Substitutions in a nanobody against an Owenweeksia hongkongensis protein

Target, the gliding motility-associated C-terminal domain-containing protein: MTRILSFLFLVTALVSCIEAKDSTVAPYGIFIPNAFSPNGDGVNDILKPVFPPSTPPLQSYNFEIYDGDLIQVFNTTDTSKAWDGKSSNGKTLPEATYYFNLNGEYVTGEKYEVSGGIALMRP

Starting nanobody, numbered sequentially: EVQLVESGGGLVQPGGSLRLSCAASGRTSGILKMAWFRQAPGQEREFVAGIFWLSGSTLYADSVRGRFTNSRDNSKNTLYLQMNSLRAEDTAVYYCAATTEFVFLSISEESYYDYWGQGTLVTVSS

Modelled complex:
């Protein structure tokens, strides 16, 4: 009895430390790249959020991109559409730091929202 | 190099209202999330309300939901907290917090905030 409780205590402490340090992973492990280079070479030319297979199905999805003046330059509610570094009008955007917001709801009623920076690079 | 300055604290009677302001200055263009925390004497600092800066989405602690309203003015880089129906239990130093780092929906975790103000005292007493 006592030895089993000691092992559980150690495992719990390790898990807590790991969870506290991962600032790049949203709930359910949503991954959003923080840089891309849309130069047409077939590598890192588009950017979109990645939902792991373990996440519940989505009820809603809204992916938005803002420039440094907080003007929205791109948005989509289509999970198959990625950002290619152009505005919604199709204009090529300059190299800069942009900011995304991803928000929505899972079919479970649970909401998700995450924000961060994106480096658009044009090497 | 973000600086936060709170204002609007004071003495108010139970049932009264106050509006707090938090002005952000410095390198504010990358602010992604701001929040209010409060600390009563002898208590740990607790989350009050938070806002995702880009979307304007807000979350509230259960103790203040329905009484407090978080809002923002992007042109002035200012976060507001409208506090209505104040109670003695709301007496605390109120702190503004911000982060420029990648953020999650879990807006209530104090360790995700890099910048903090000096605080403004709110006293609710008859």
């Amino acid at each position: 009895m006592t030895r089993i409780l000691s092992f559980l205590f150690l495992v719990t402490a390790l898990v807590s430390c790991i969870e506290a340090k991962d600032s790049t992973v949203a709930p359910y492990g949503i991954f959003i790249p923080n840089a891309f280079s849309p130069n047409g070479d077939g590598v890192n030319d588009i950017l979109k959020p990645v939902f792991p297979p373990s996440t519940p199905p989505l009820q809603s999805y809204n992916f938005e991109i803002y420039d440094g003046d907080l003007i929205q330059v791109f948005n989509t509610t289509d999970t198959s559409k990625a950002w290619d570094g152009k505005s919604s009008n199709g204009k090529t955007l300059p190299e800069a730091t942009y900011y995304f917001n991803l928000n929505g709801e899972y079919v479970t009623g649970e909401k998700y929202e995450v924000s961060g920076g994106i480096a658009l690079m044009r090497p | 190099e973000v600086q936060l300055v709170e204002s609007g604290g004071g003495l108010v009677q139970p049932g009264g209202s106050l509006r707090l302001s938090c002005a952000a200055s410095g390198r504010t263009s990358g602010i992604l999330k701001m929040a209010w925390f409060r600390q009563a004497p002898g208590q740990e600092r607790e989350f009050v309300a938070g806002i995702f800066w880009l979307s304007g989405s807000t979350l509230y602690a259960d103790s203040v939901r329905g009484r407090f309203t978080n809002s923002r003015d992007n042109s002035k880089n200012t976060l507001y907290l409208q506090m209505n129906s104040l109670r003695a239990e709301d007496t605390a130093v109120y702190y503004c917090a911000a982060t420029t780092e990648f953020v999650f929906l879990s807006i209530s975790e104090e360790s995700y905030y890099d910048y903090w103000g000096q605080g403004t005292l709110v006293t609710v007493s008859s």

All structures and outcomes were computed rather than measured, each effect coming from a comparison of predicted interfaces.

1. The first round changed the binder's glycine 30 to glutamate, phenylalanine 52 to lysine and serine 55 to phenylalanine. The variant underperformed the starting design in silico, leaving that design as the parent. In CDR2, Phe52 had rested against target Glu113 and Ser55 had hydrogen-bonded to it, while Gly30 in CDR1 grazed target Tyr99. The variant could not be placed reliably, so a cost from losing the serine hydroxyl is only an inference.

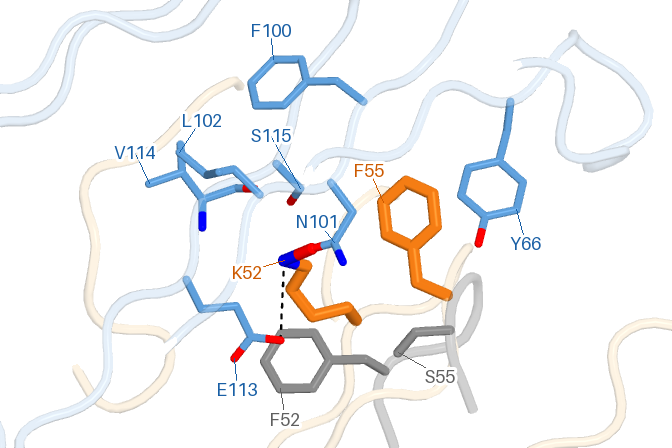
Phenylalanine 52 to lysine and serine 55 to phenylalanine, with old side chains gray, new ones orange and target residues, including Glu113, blue. Only one of the repeated predictions is pictured each time, with dashes for its possible hydrogen bonds; the discussion ignores those that don't recur across predictions.

2. Changing leucine 54 to asparagine and serine 55 to histidine also gave a design that underperformed. Leu54 had lain against Tyr66, Tyr99 and Asn101 on the target's strands. No dependable pose emerged, but a polar amide would plausibly suit those aromatic rings less well than leucine.

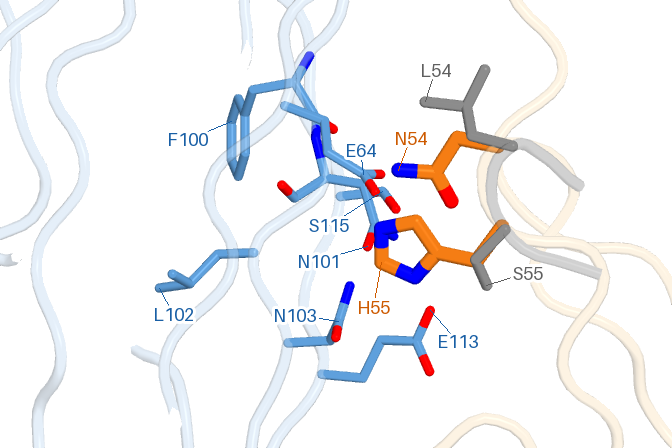
Leucine 54 to asparagine and serine 55 to histidine, overlaid on the parent's pose near target Asn101 and Glu113.

3. With phenylalanine 52 changed to serine, phenylalanine 104 to tyrosine and serine 108 to threonine, the nanobody underperformed its parent. Phe104 in CDR3 had met target Asp22, Ser23 and Ala26, whereas Ser108 had no consistent partner. Both aromatic contacts may have suffered, though the new arrangement was uncertain.

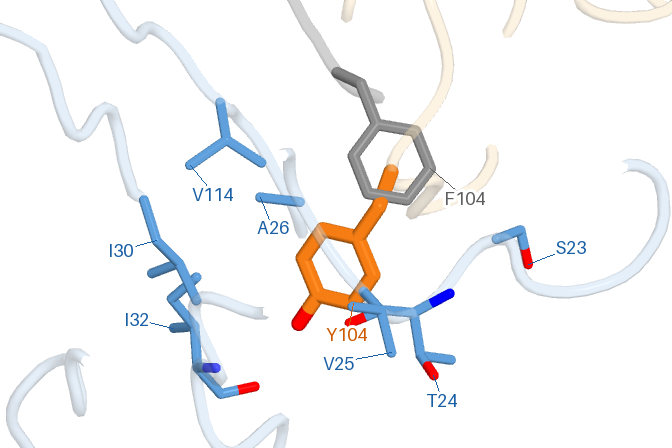
Phenylalanine 104 to tyrosine, overlaid on the parent's pose near target Ser23 and Ala26.

4. This round combined tryptophan 53 to valine, phenylalanine 104 to tryptophan and serine 106 to threonine. It far outperformed the parent in silico and took its place. Trp104 exchanged phenylalanine's partners for target Val25, Pro27 and Val114, a more hydrophobic set that should suit a broad indole ring. Position 53 brushed target Leu70 before and after, and Thr106 gained a light touch on target Pro27. The indole is a likely contributor, but its effect was not isolated.

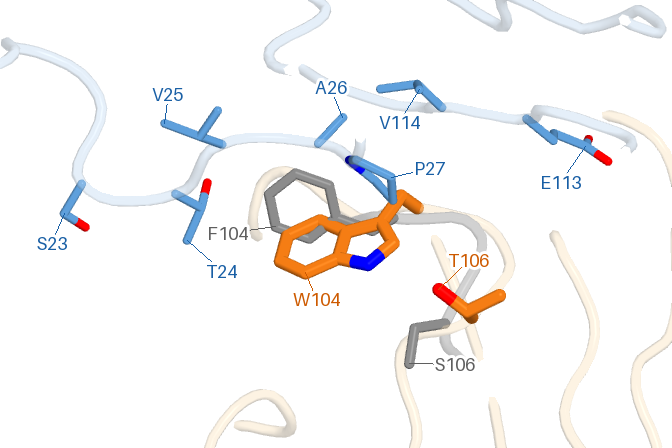
Phenylalanine 104 to tryptophan and serine 106 to threonine, with target Val25, Pro27 and Val114.

5. Phenylalanine 52 to lysine, paired with serine 55 to threonine, underperformed the new parent by a wide margin. Phe52 had spanned target Glu113, Val114 and Ser115; lysine kept only Glu113, forming a salt bridge. The binder shifted, its Leu59 met target Asp22, and positions 55 and 57 lost their hydrogen bonds to Glu113, with Thr55 merely skimming target Glu64, Tyr66 and Asn101. One charge pair apparently could not replace a ring and two hydrogen bonds.

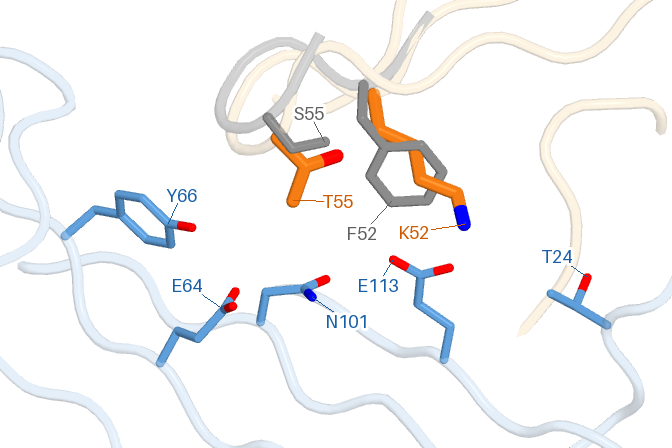
Phenylalanine 52 to lysine and serine 55 to threonine near target Glu113, with the parent overlaid on the new pose.

6. Leucine 32 to valine, leucine 54 to glutamate and threonine 106 to serine together underperformed heavily. Leu32 in CDR1 had covered target Tyr99, Ser115 and Gly116, sharing the tyrosine with Leu54. Shortening one leucine and charging the other may have spoiled this patch, although no trustworthy complex was available to show it.

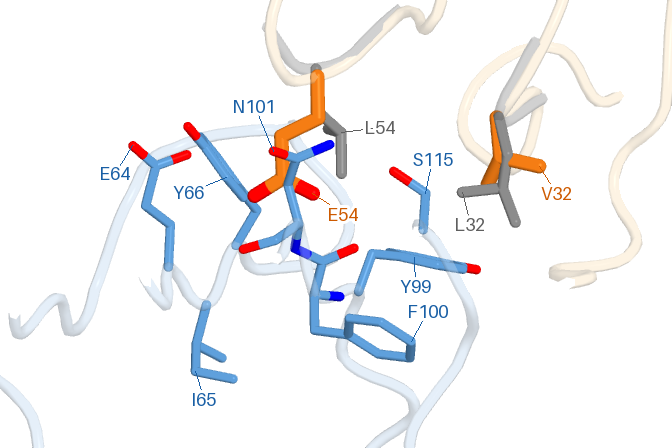
Leucine 54 to glutamate and leucine 32 to valine, overlaid on the parent's pose near target Tyr66 and Tyr99.

7. A variant carrying serine 57 to proline and tyrosine 112 to phenylalanine greatly underperformed. Its position on the target was unresolved. Binder Tyr112 had no stable contact in this parent, but Ser57 had hydrogen-bonded to target Glu113, and proline has neither a hydroxyl nor a backbone NH to donate.

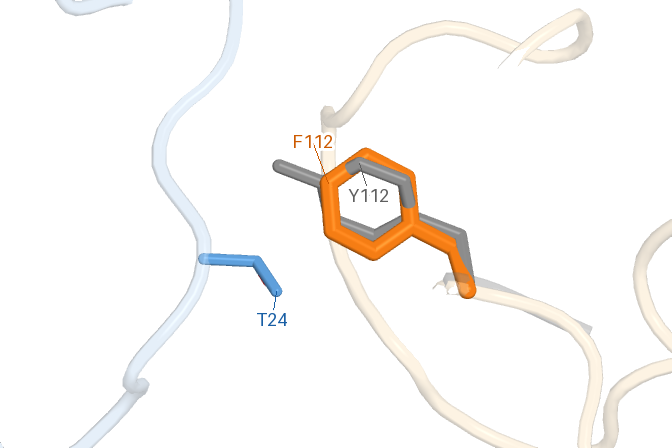
Tyrosine 112 to phenylalanine, overlaid on the parent's pose near target Thr24.

8. Two CDR3 substitutions, glutamate 101 to aspartate and phenylalanine 102 to arginine, outperformed the parent in silico and were carried forward. Phe102 had touched target Thr24, Val25, Ala26, Ile32, Phe100 and Val114. Arginine lay against Ile32, Phe100 and Gly116 and hydrogen-bonded to the target backbone at Ile32 and Pro33. Its aliphatic stem and donor-rich tip seem suited to a hydrophobic patch edged with carbonyls. Binder Trp104 also gained contact with target Glu113, while position 101 still only grazed target Ser115. Neither substitution was tested alone.

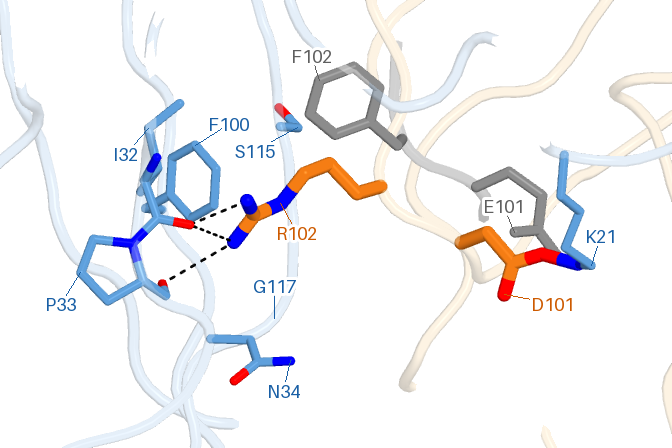
Phenylalanine 102 to arginine and glutamate 101 to aspartate, with target Ile32, Pro33 and Phe100.

9. Next came leucine 54 to serine, tyrosine 112 to methionine and aspartate 114 to asparagine, which underperformed severely. In the parent, Leu54 had contacted target Tyr66, Leu70, Tyr99 and Asn101, and binder Tyr112 had hydrogen-bonded to the backbone of target Ser23; binder Asp114 had no regular partner. The variant's pose was indeterminate, but serine offers little nonpolar surface and methionine lacks tyrosine's hydroxyl.

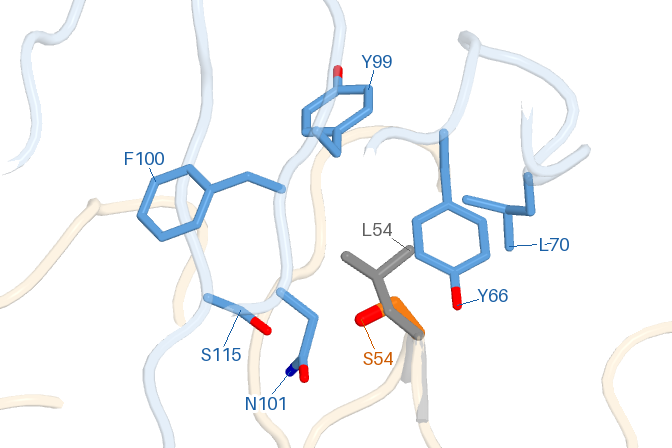
Leucine 54 to serine, overlaid on the parent's pose near target Tyr66, Leu70 and Tyr99.

10. Changing glycine 30 to tryptophan and tryptophan 104 to lysine made the design underperform sharply. Trp104 had been seated among target Ala26, Pro27, Ile30, Glu113 and Val114, a mostly nonpolar surface that probably accommodates lysine poorly. Without a reliable pose, crowding at position 30 could not be excluded.

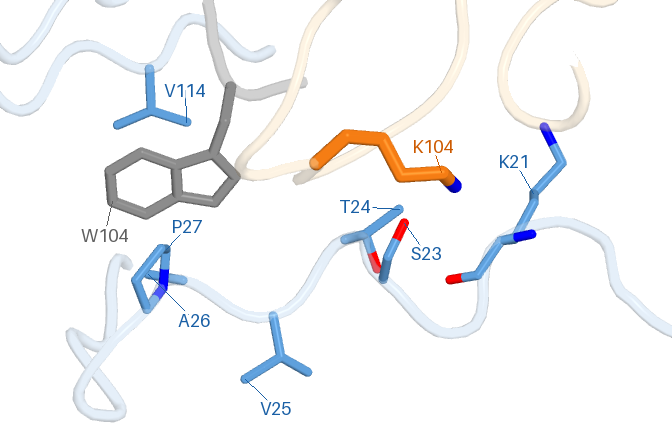
Tryptophan 104 to lysine, overlaid on the parent's pose near target Ala26, Pro27 and Val114.

11. The combination of phenylalanine 52 to leucine, tryptophan 104 to threonine and tyrosine 112 to methionine far underperformed the parent. It removed three rings that had all touched the target, and no convincing complex was predicted. Lost packing surface is a reasonable explanation.

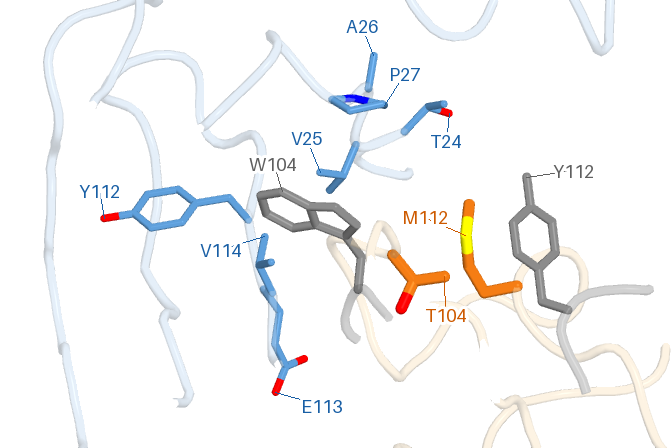
Tryptophan 104 to threonine and tyrosine 112 to methionine, with target Ala26, Pro27 and Val114.

12. Aspartate 101 to serine, together with isoleucine 107 to asparagine, outperformed in silico, and this design became the parent. The contacts did not explain why: position 101 still brushed target Ser115, and position 107 had no persistent partner before or after.

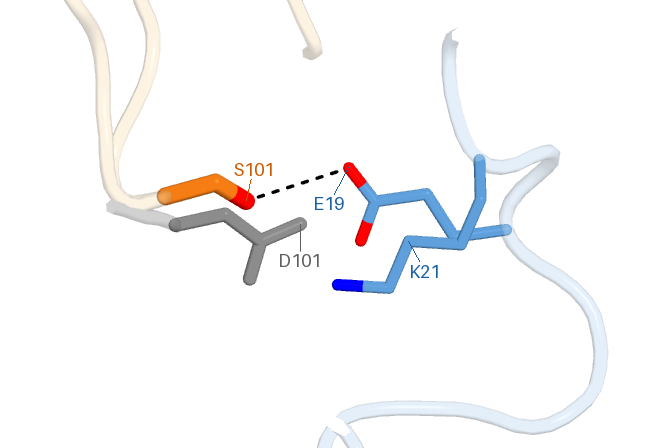
Aspartate 101 to serine, with target Glu19 and Lys21.

13. The round that took serine 101 to tyrosine and arginine 102 to tyrosine underperformed by a large margin. Tyr101 kept the marginal contact with target Ser115. Tyr102 retained target Phe100 and Val114 but lost the packing against Ile32 and Gly116 and both backbone hydrogen bonds, suggesting that arginine's reach and polar tip mattered.

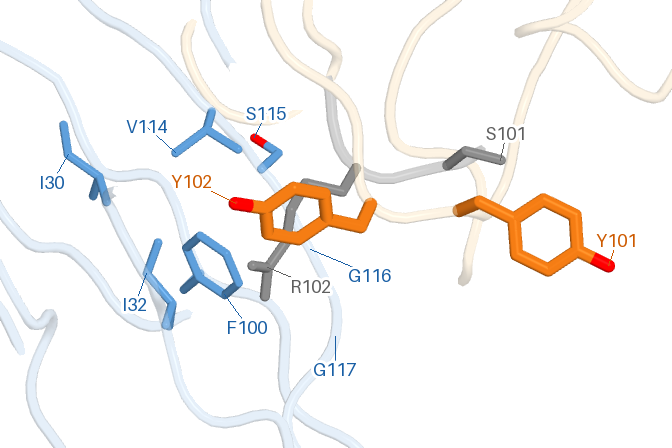
Arginine 102 to tyrosine and serine 101 to tyrosine, with target Ile32, Phe100 and Val114.

14. With leucine 32 changed to glutamate and serine 55 to isoleucine, the binder greatly underperformed. It found no well-defined placement. The substitutions plausibly reversed the local chemistry, putting a charge where leucine had covered target Tyr99 and a hydrocarbon where serine had bonded to target Glu113.

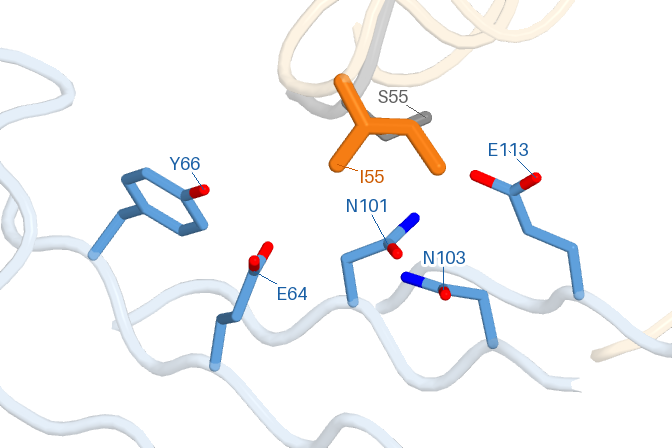
Serine 55 to isoleucine, overlaid on the parent's pose near target Asn101 and Glu113.

15. Arginine 102 to phenylalanine, tryptophan 104 to isoleucine and leucine 105 to serine underperformed heavily as a group. The pose moved, and Phe102 left arginine's site for target Asp22, Ser23 and Thr24. Ile104 kept target Ala26 and Val114 but lost Pro27, Ile30 and Ile32. Ser105 preserved the main-chain hydrogen bond to target Glu113, which requires no particular side chain, yet gave up leucine's contact with target Lys111. New packing of binder Val103 against target Ser115 evidently did not compensate.

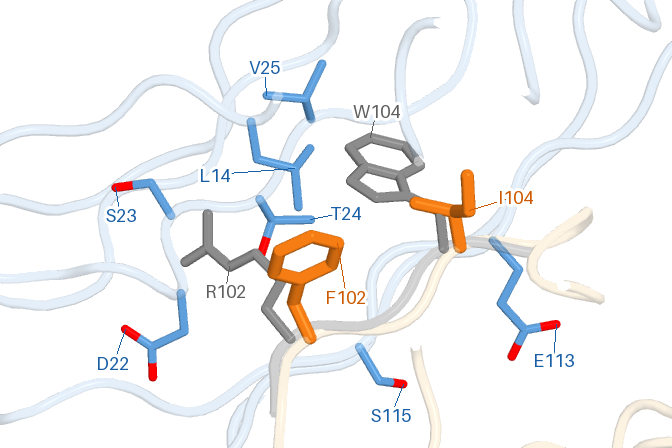
Arginine 102 to phenylalanine and tryptophan 104 to isoleucine near target Asp22, Ser23 and Thr24, with the parent overlaid on the new pose.

16. A design with arginine 102 to glutamate, tryptophan 104 to isoleucine and threonine 106 to serine far underperformed in silico. In an altered pose, Glu102 touched only target Val114 and Gly116, Ile104 only Val114, and Ser106 picked up target Thr24. A carboxylate cannot donate hydrogen bonds to carbonyls, and isoleucine covers less than an indole, so both changes may have contributed.

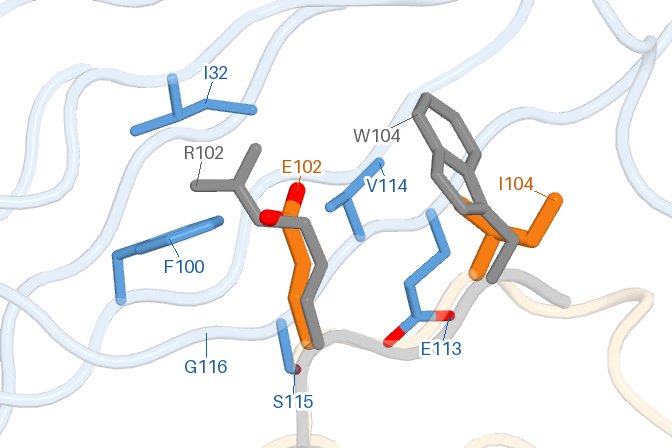
Arginine 102 to glutamate and tryptophan 104 to isoleucine near target Val114 and Gly116, with the parent overlaid on the new pose.

17. Phenylalanine 52 to leucine, accompanied by valine 53 to aspartate, underperformed severely. The modelled complex was too uncertain to interpret. Leucine may have covered target Glu113 to Ser115 less fully than the ring, and aspartate introduced a charge where valine had skimmed target Leu70.

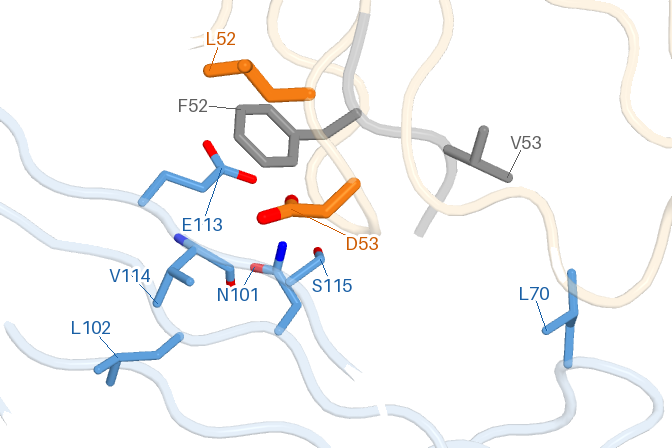
Phenylalanine 52 to leucine and valine 53 to aspartate, overlaid on the parent's pose near target Leu70 and Glu113.

18. Changing leucine 32 to tyrosine and leucine 54 to tryptophan produced a variant that greatly underperformed. Both leucines had rested on target Tyr99. Two bulkier rings may not have fitted there, though no credible pose was obtained to check this.

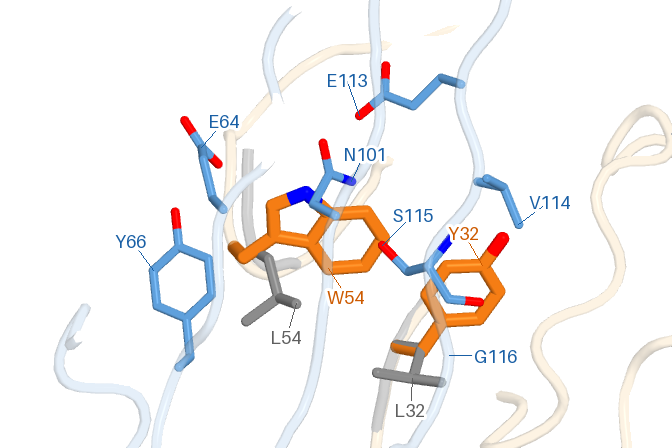
Leucine 54 to tryptophan and leucine 32 to tyrosine, overlaid on the parent's pose near target Tyr66, Asn101 and Ser115.

The best design came from round 12 and carried the substitutions of rounds 4, 8 and 12: Val53, Ser101, Arg102, Trp104, Thr106 and Asn107. It far outperformed the start in silico, with a confidently predicted interface.

Final sequence: EVQLVESGGGLVQPGGSLRLSCAASGRTSGILKMAWFRQAPGQEREFVAGIFVLSGSTLYADSVRGRFTNSRDNSKNTLYLQMNSLRAEDTAVYYCAATTSRVWLTNSEESYYDYWGQGTLVTVSS

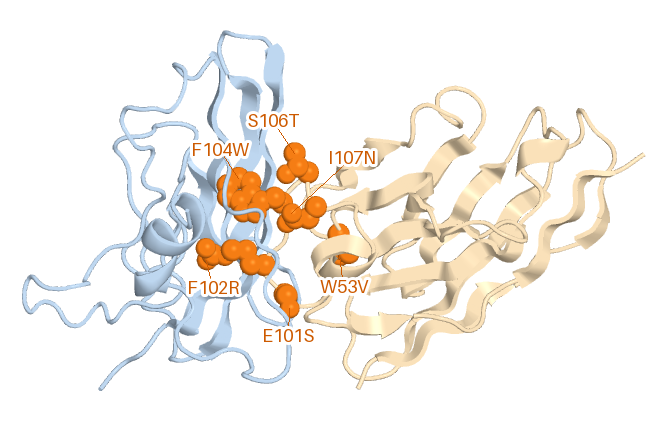
The final complex, with the target pale blue, the binder pale orange and side chains that differ from the start as orange spheres.

The predictions favor a binder whose CDR3 pairs with the target's strand, through main-chain hydrogen bonds from Val103 to target Ser115 and from Leu105 to target Glu113. They favor arginine at 102, reaching across target Phe100 to the backbone of Ile32 and Pro33, and tryptophan at 104, covering the nonpolar surface around target Pro27 and Val114. Leucines at 32 and 54 suit target Tyr99, while Phe52 and the small hydrogen-bond donors Ser55 and Ser57 surround target Glu113. Since substitutions always came in groups, the cautions are inferred: avoid charging or resizing the two leucines, removing the rings at 52 and 104, replacing Arg102, or trading the serines' hydrogen bonds for bulk or a salt bridge.